Side-chain swaps in a nanobody against a DUF488 family protein

The target was a DUF488 family protein from the Terrabacteria group. Its site combined a largely acidic loop region, containing two tryptophans, with a helical face of charged and small side chains.

Target sequence: MSILLRRIYDENKTLGGHRVLIDRVWPRGISKEDAELDEWLKEIAPSPDLRKWFNHDPAKFNTFKEAYRKEIKANSEAQSKIQELKAVAADKRLILLFGAKDKEHNHAVVLKEIIEDK

Starting nanobody sequence: EVQLVESGGGLVQPGGSLRLSCAASGFLSISTETIGWVRRAPGKGEELVARIHAFLDKTYYADSVKGRFTISADISKNTAYLQMNSLRVEDTAVYYCARVVYYDGSTVKVYIWGQGTLVTVSS

All structures and outcomes were computed, and none was checked by experiment. Residues are numbered sequentially along each chain, without an antibody numbering scheme. Each trial was compared with the running best, initially the starting nanobody.

Trial 1, F27Y+E33Q+T34K in CDR1, was computed to be unfavorable. Binder Phe27 had rested against target Glu77 and Ser80, Glu33 had formed a salt bridge with target Lys81, and Thr34 had hydrogen-bonded to target Glu39. The variant could not be placed reliably, and no single swap could be blamed.

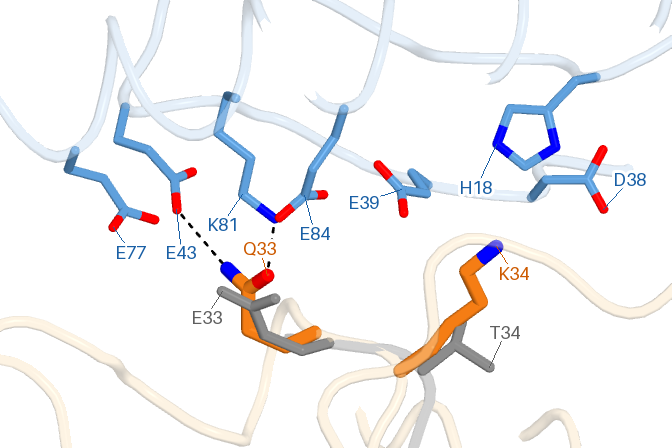
E33Q and T34K near target Glu39 and Lys81, with old side chains in gray, new ones in orange and target residues in blue. Each close-up shows one of several predicted models, with close polar atoms joined by dashes; a bond that most other predictions lack is treated as absent in the text.

In trial 2, V100L in CDR3 was predicted to be deleterious. The valine had only grazed target Glu39, and the variant's position was uncertain, so the contacts offered no explanation.

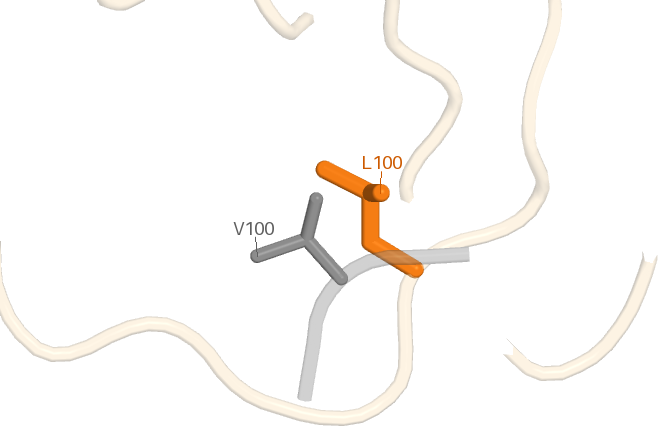
V100L, with no target residue close enough to be drawn.

Trial 3, Y111A in CDR3, made the nanobody more likely to bind, by the model, and became the running best. The tyrosine had lain against target Gln83 and Glu84, whereas alanine touched only Glu84. Binder Lys58 also lost its salt bridge to target Asp38. These losses did not explain the gain, though a small residue may have fitted more easily beside the helix.

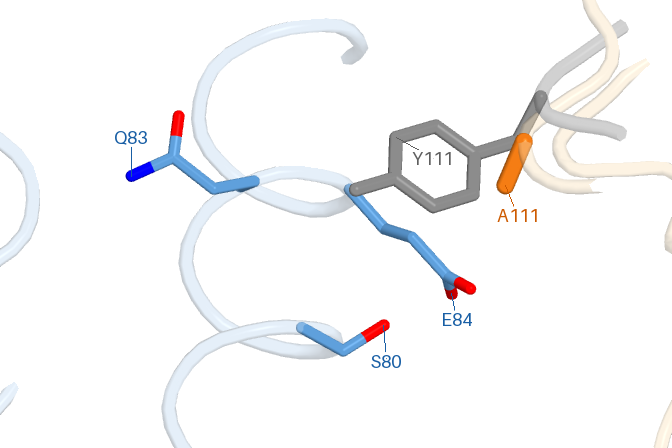
Y111A beside target Ser80, Gln83 and Glu84.

K58R in CDR2, trial 4, was computed to be strongly unfavorable. The lysine had hydrogen-bonded to the backbone of target Leu37. Arginine preserved the charge, yet no dependable complex emerged to show what had changed.

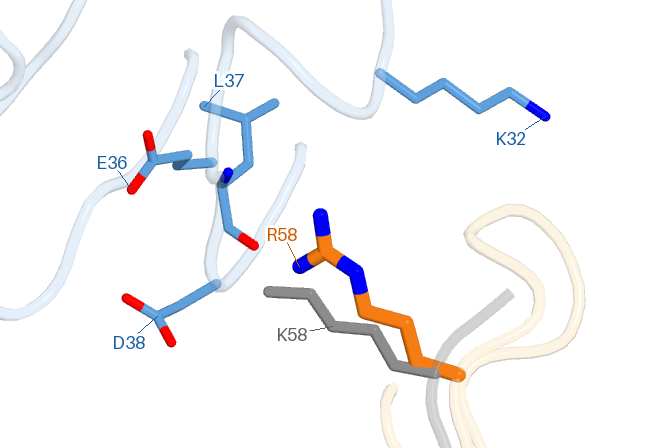
K58R laid onto the earlier pose, near target Leu37 and Asp38.

Trial 5 combined F55Y+L56H+V100T and was predicted to be highly deleterious. In CDR2, Phe55 had nestled against target Trp26, Lys32 and Trp40, and Leu56 against target Leu37. All three swaps added polarity, which may have disturbed nonpolar packing, but the resulting arrangement was unresolved.

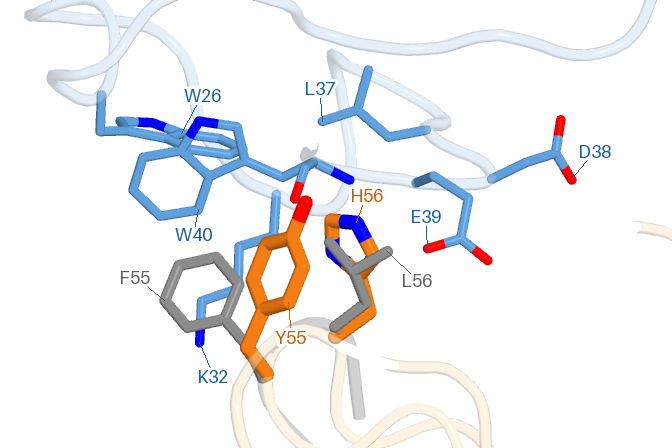
L56H and F55Y laid onto the earlier pose, near target Trp26, Leu37 and Trp40.

With K58S+R99Y+Y102F, trial 6 was much less likely to bind, by the model. The swaps removed the charge that paired binder Arg99 with target Glu39 and Glu84, the hydroxyl of binder Tyr102, which had hydrogen-bonded to target Asp91, and the lysine reaching target Leu37. With no trustworthy structure, any of these remained a possible cause.

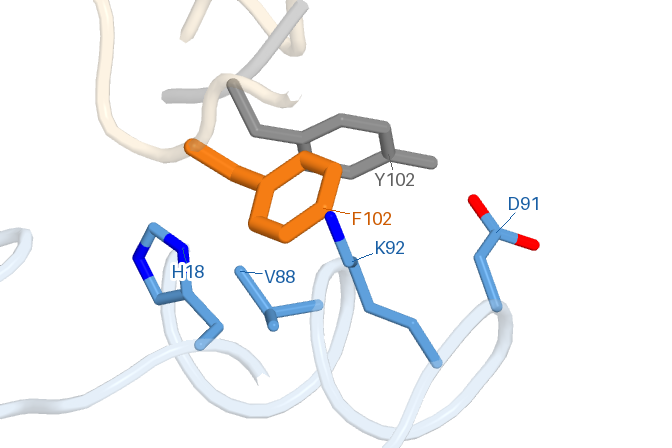
Y102F laid onto the earlier pose, near target Asp91 and Lys92.

Trial 7, T32N+H53N+L56F, was computed to be unfavorable. Binder Asn32 gained a hydrogen bond to the backbone of target Trp40, Asn53 remained peripheral, and Phe56 spread across target Trp26, Leu37, Asp38 and Glu39. However, binder Thr34 lost its hydrogen bond to target Glu39, a cost that perhaps outweighed the additions.

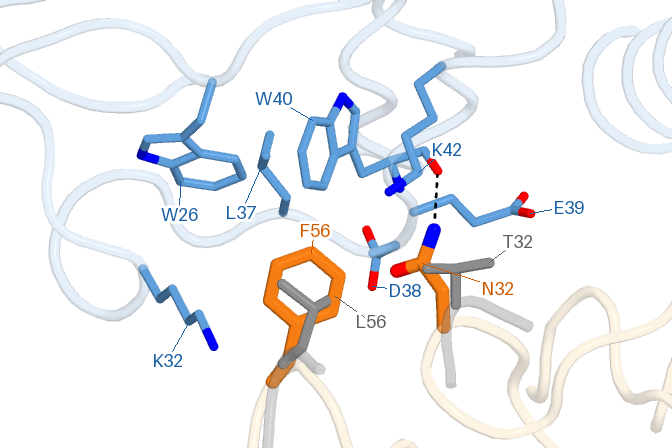
L56F and T32N near target Trp26, Glu39 and Trp40.

In trial 8, V101L in CDR3 was predicted to be beneficial and was carried forward. Leucine retained the valine's contact with target Glu84 and also reached Val88, one helical turn away. The longer side chain probably buried more nonpolar surface.

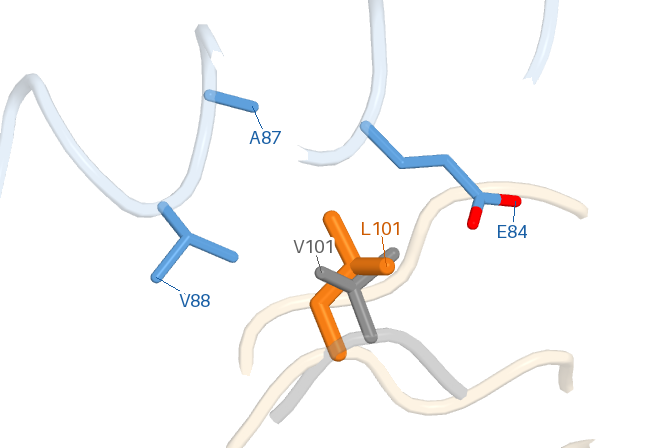
V101L beside target Glu84, Ala87 and Val88.

F27N+T34H+Y102Q, trial 9, was predicted to be strongly deleterious. It removed the rings lying against target Glu77 and Ser80 at one end of the helix and Val88, Asp91 and Lys92 at the other, along with the threonine bonded to target Glu39. Lost packing was a plausible cause, although no clear binding mode was found.

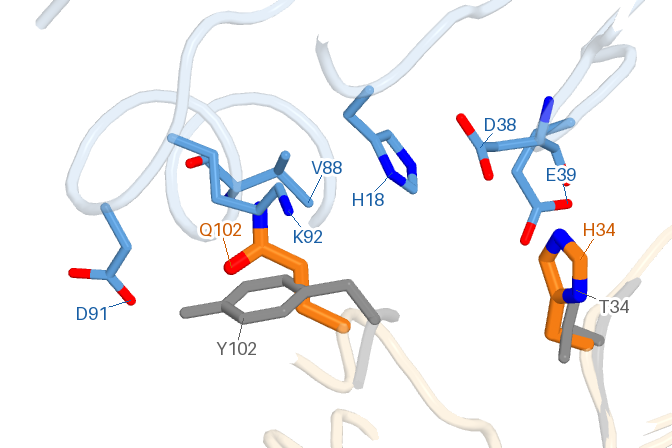
Y102Q and T34H laid onto the earlier pose, near target Glu39, Asp91 and Lys92.

Trial 10, F27H+L56R+L101R, left the nanobody far less likely to bind, by the model. Its placement was uncertain, but arginines had replaced the leucines touching target Leu37 and Val88. Despite their acidic surroundings, these patches probably suited hydrophobic partners.

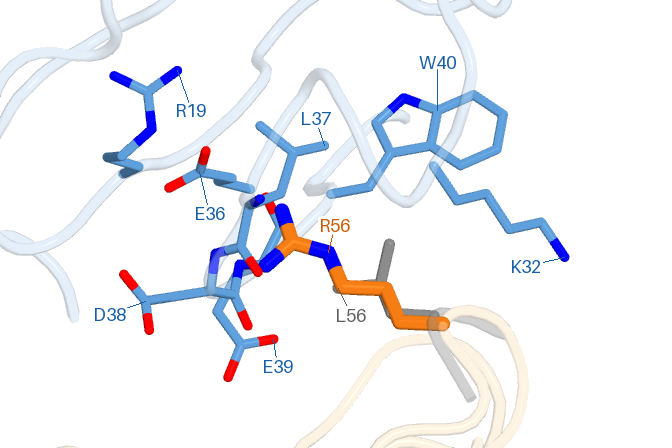
L56R laid onto the earlier pose, near target Lys32, Leu37 and Asp38.

Trial 11 tested L56F alone, which was predicted to be neutral and was not retained. Where leucine had touched target Leu37, the ring also reached Trp26, Lys32 and Glu39. Broader contact thus brought no evident advantage by itself.

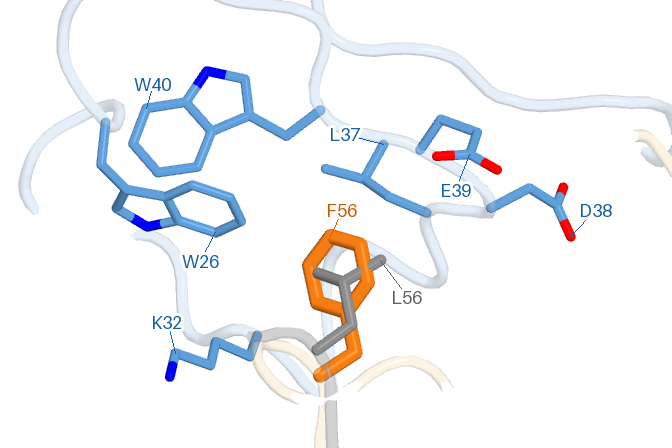
L56F among target Trp26, Lys32, Leu37 and Glu39.

In trial 12, S31E+L56F+K58R was computed to be favorable and became the running best. Binder position 31 made no lasting contact before or after, and Phe56 repeated its broader packing. Binder Arg58 kept the hydrogen bond to the target's Leu37 backbone but lacked the salt bridge to Asp38, which lysine had by then regained. Given the earlier single swaps, the gain apparently depended on the combination or the surrounding sequence.

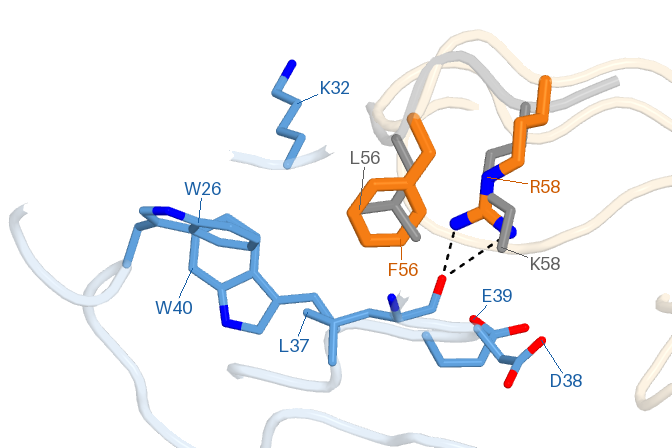
L56F and K58R near target Trp26, Leu37 and Asp38.

Trial 13, E33S+H53N+A54S, was predicted to be beneficial, and all three swaps were kept. Binder Glu33 had paired with target Lys81 while lying close to the target's acidic Glu43 and Glu84. Serine hydrogen-bonded to Lys81 instead, plausibly relieving repulsion. Binder Asn53 only brushed the target and Ser54 made no stable contact, but their contributions could not be excluded.

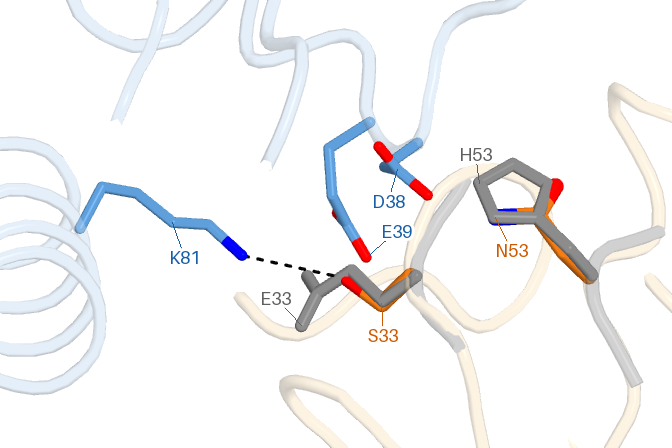
E33S and H53N near target Asp38, Glu39 and Lys81.

F27H+F55W+Y102D made trial 14 less likely to bind, by the model. Binder His27 hydrogen-bonded to target Ser76 but lost contact with Ser80, while Trp55 preserved the phenylalanine's contacts. Binder Asp102 formed a salt bridge with target Lys92 but no longer engaged Asp91. The new polar bonds may not have compensated for these losses.

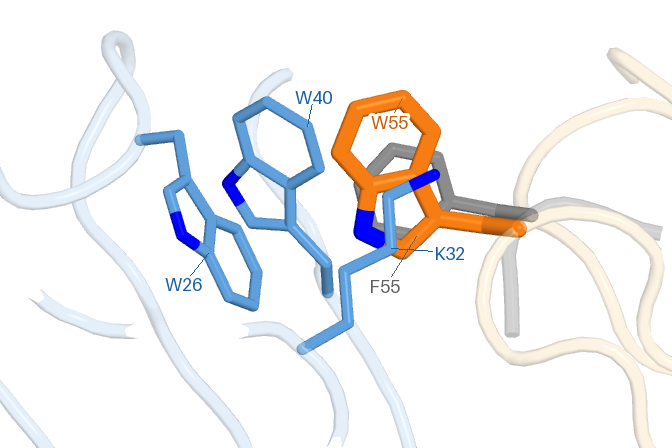
F55W beside target Trp26, Lys32 and Trp40.

Trial 15, F55Y+R99I+K109R, was computed to be highly unfavorable, with no reliable pose. Isoleucine could not replace binder Arg99's salt bridges to target Glu39 and Glu84. The added hydroxyl near the target's tryptophans, or the change to the lysine paired with target Asp91, may also have mattered.

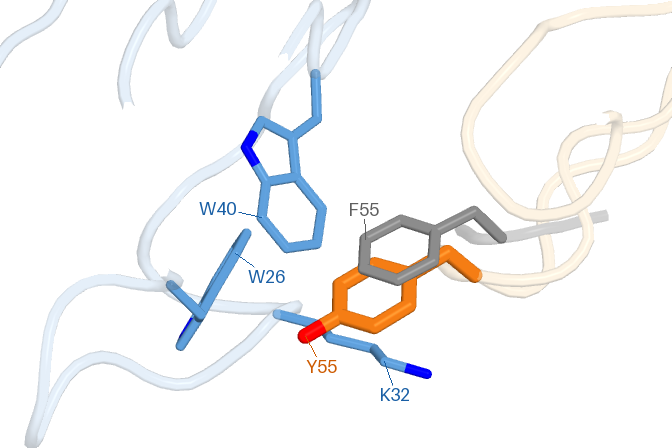
F55Y beside target Trp26, Lys32 and Trp40.

In trial 16, F55P was predicted to be deleterious. The backbone hydrogen bond to target Lys32 survived, but packing against Trp26, Lys32 and Trp40 disappeared at this position. New contacts from binder Asn53 and Phe56 did not make up the difference, suggesting that the aromatic ring itself mattered.

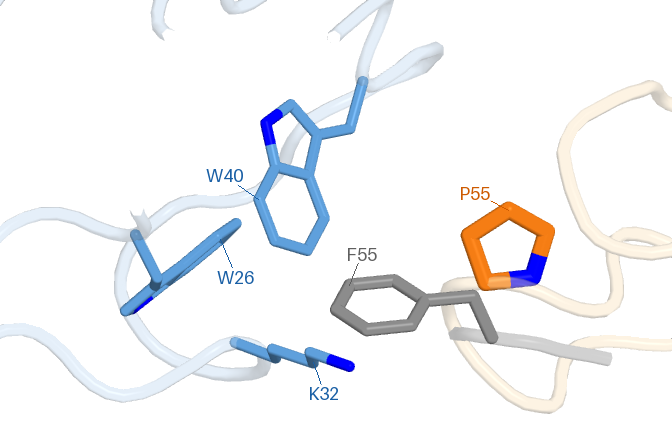
F55P beside target Trp26, Lys32 and Trp40.

Trial 17, L101Y, was computed to be strongly unfavorable. Tyrosine still touched target Glu84 and Val88, and added contact with Ala87 and a backbone hydrogen bond to His18. Its binder neighbor Tyr102, however, lost both its hydrogen bond and its packing with target Asp91, possibly because the larger ring displaced it.

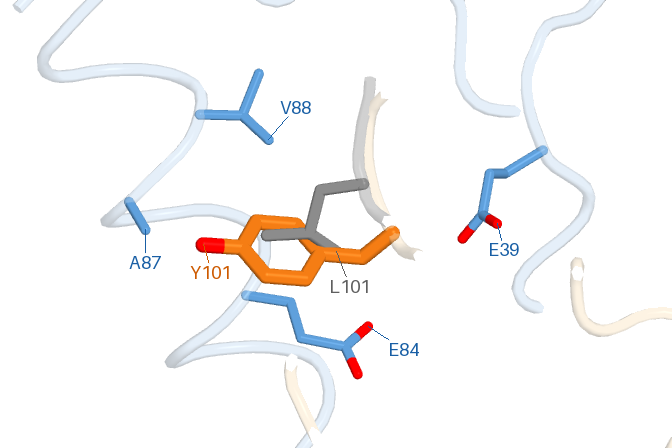
L101Y beside target Glu84, Ala87 and Val88.

The best design overall came from trial 13 and carried S31E+E33S+H53N+A54S+L56F+K58R+V101L+Y111A. By the model, it was far more likely to bind than the starting nanobody, and its interface was predicted with confidence.

Final sequence: EVQLVESGGGLVQPGGSLRLSCAASGFLSIETSTIGWVRRAPGKGEELVARINSFFDRTYYADSVKGRFTISADISKNTAYLQMNSLRVEDTAVYYCARVLYYDGSTVKVAIWGQGTLVTVSS

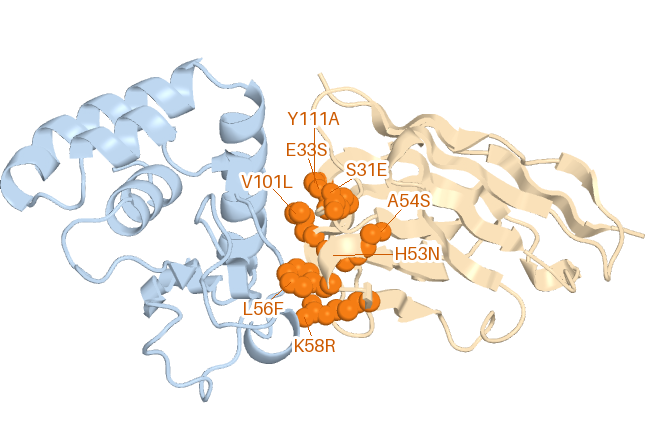
The whole final complex, with the target in pale blue, the binder in pale orange and side chains that differ from the start as orange spheres.

Against the target's loop region, the predictions favored a binder with Phe55 on Trp26 and Trp40, a hydrophobic leucine or phenylalanine at 56, and hydrogen bonds from Thr34 to target Glu39 and from a basic residue at 58 to the target's Leu37 backbone. Along the helix, they favored phenylalanine at binder position 27, a small neutral hydrogen-bonding residue at 33, leucine at 101 and alanine at 111. Binder Arg99 met target Glu39 and Glu84, while binder Tyr102 and Lys109 held target Asp91. Single swaps supported the preferences at 55, 101 and 111; the others rested largely on contacts and combined swaps. The predictions argued against making the hydrophobic contacts polar or charged, removing the charge at 99, enlarging Val100, or gaining new contacts at the expense of the hydrogen bonds to target Glu39 and Asp91.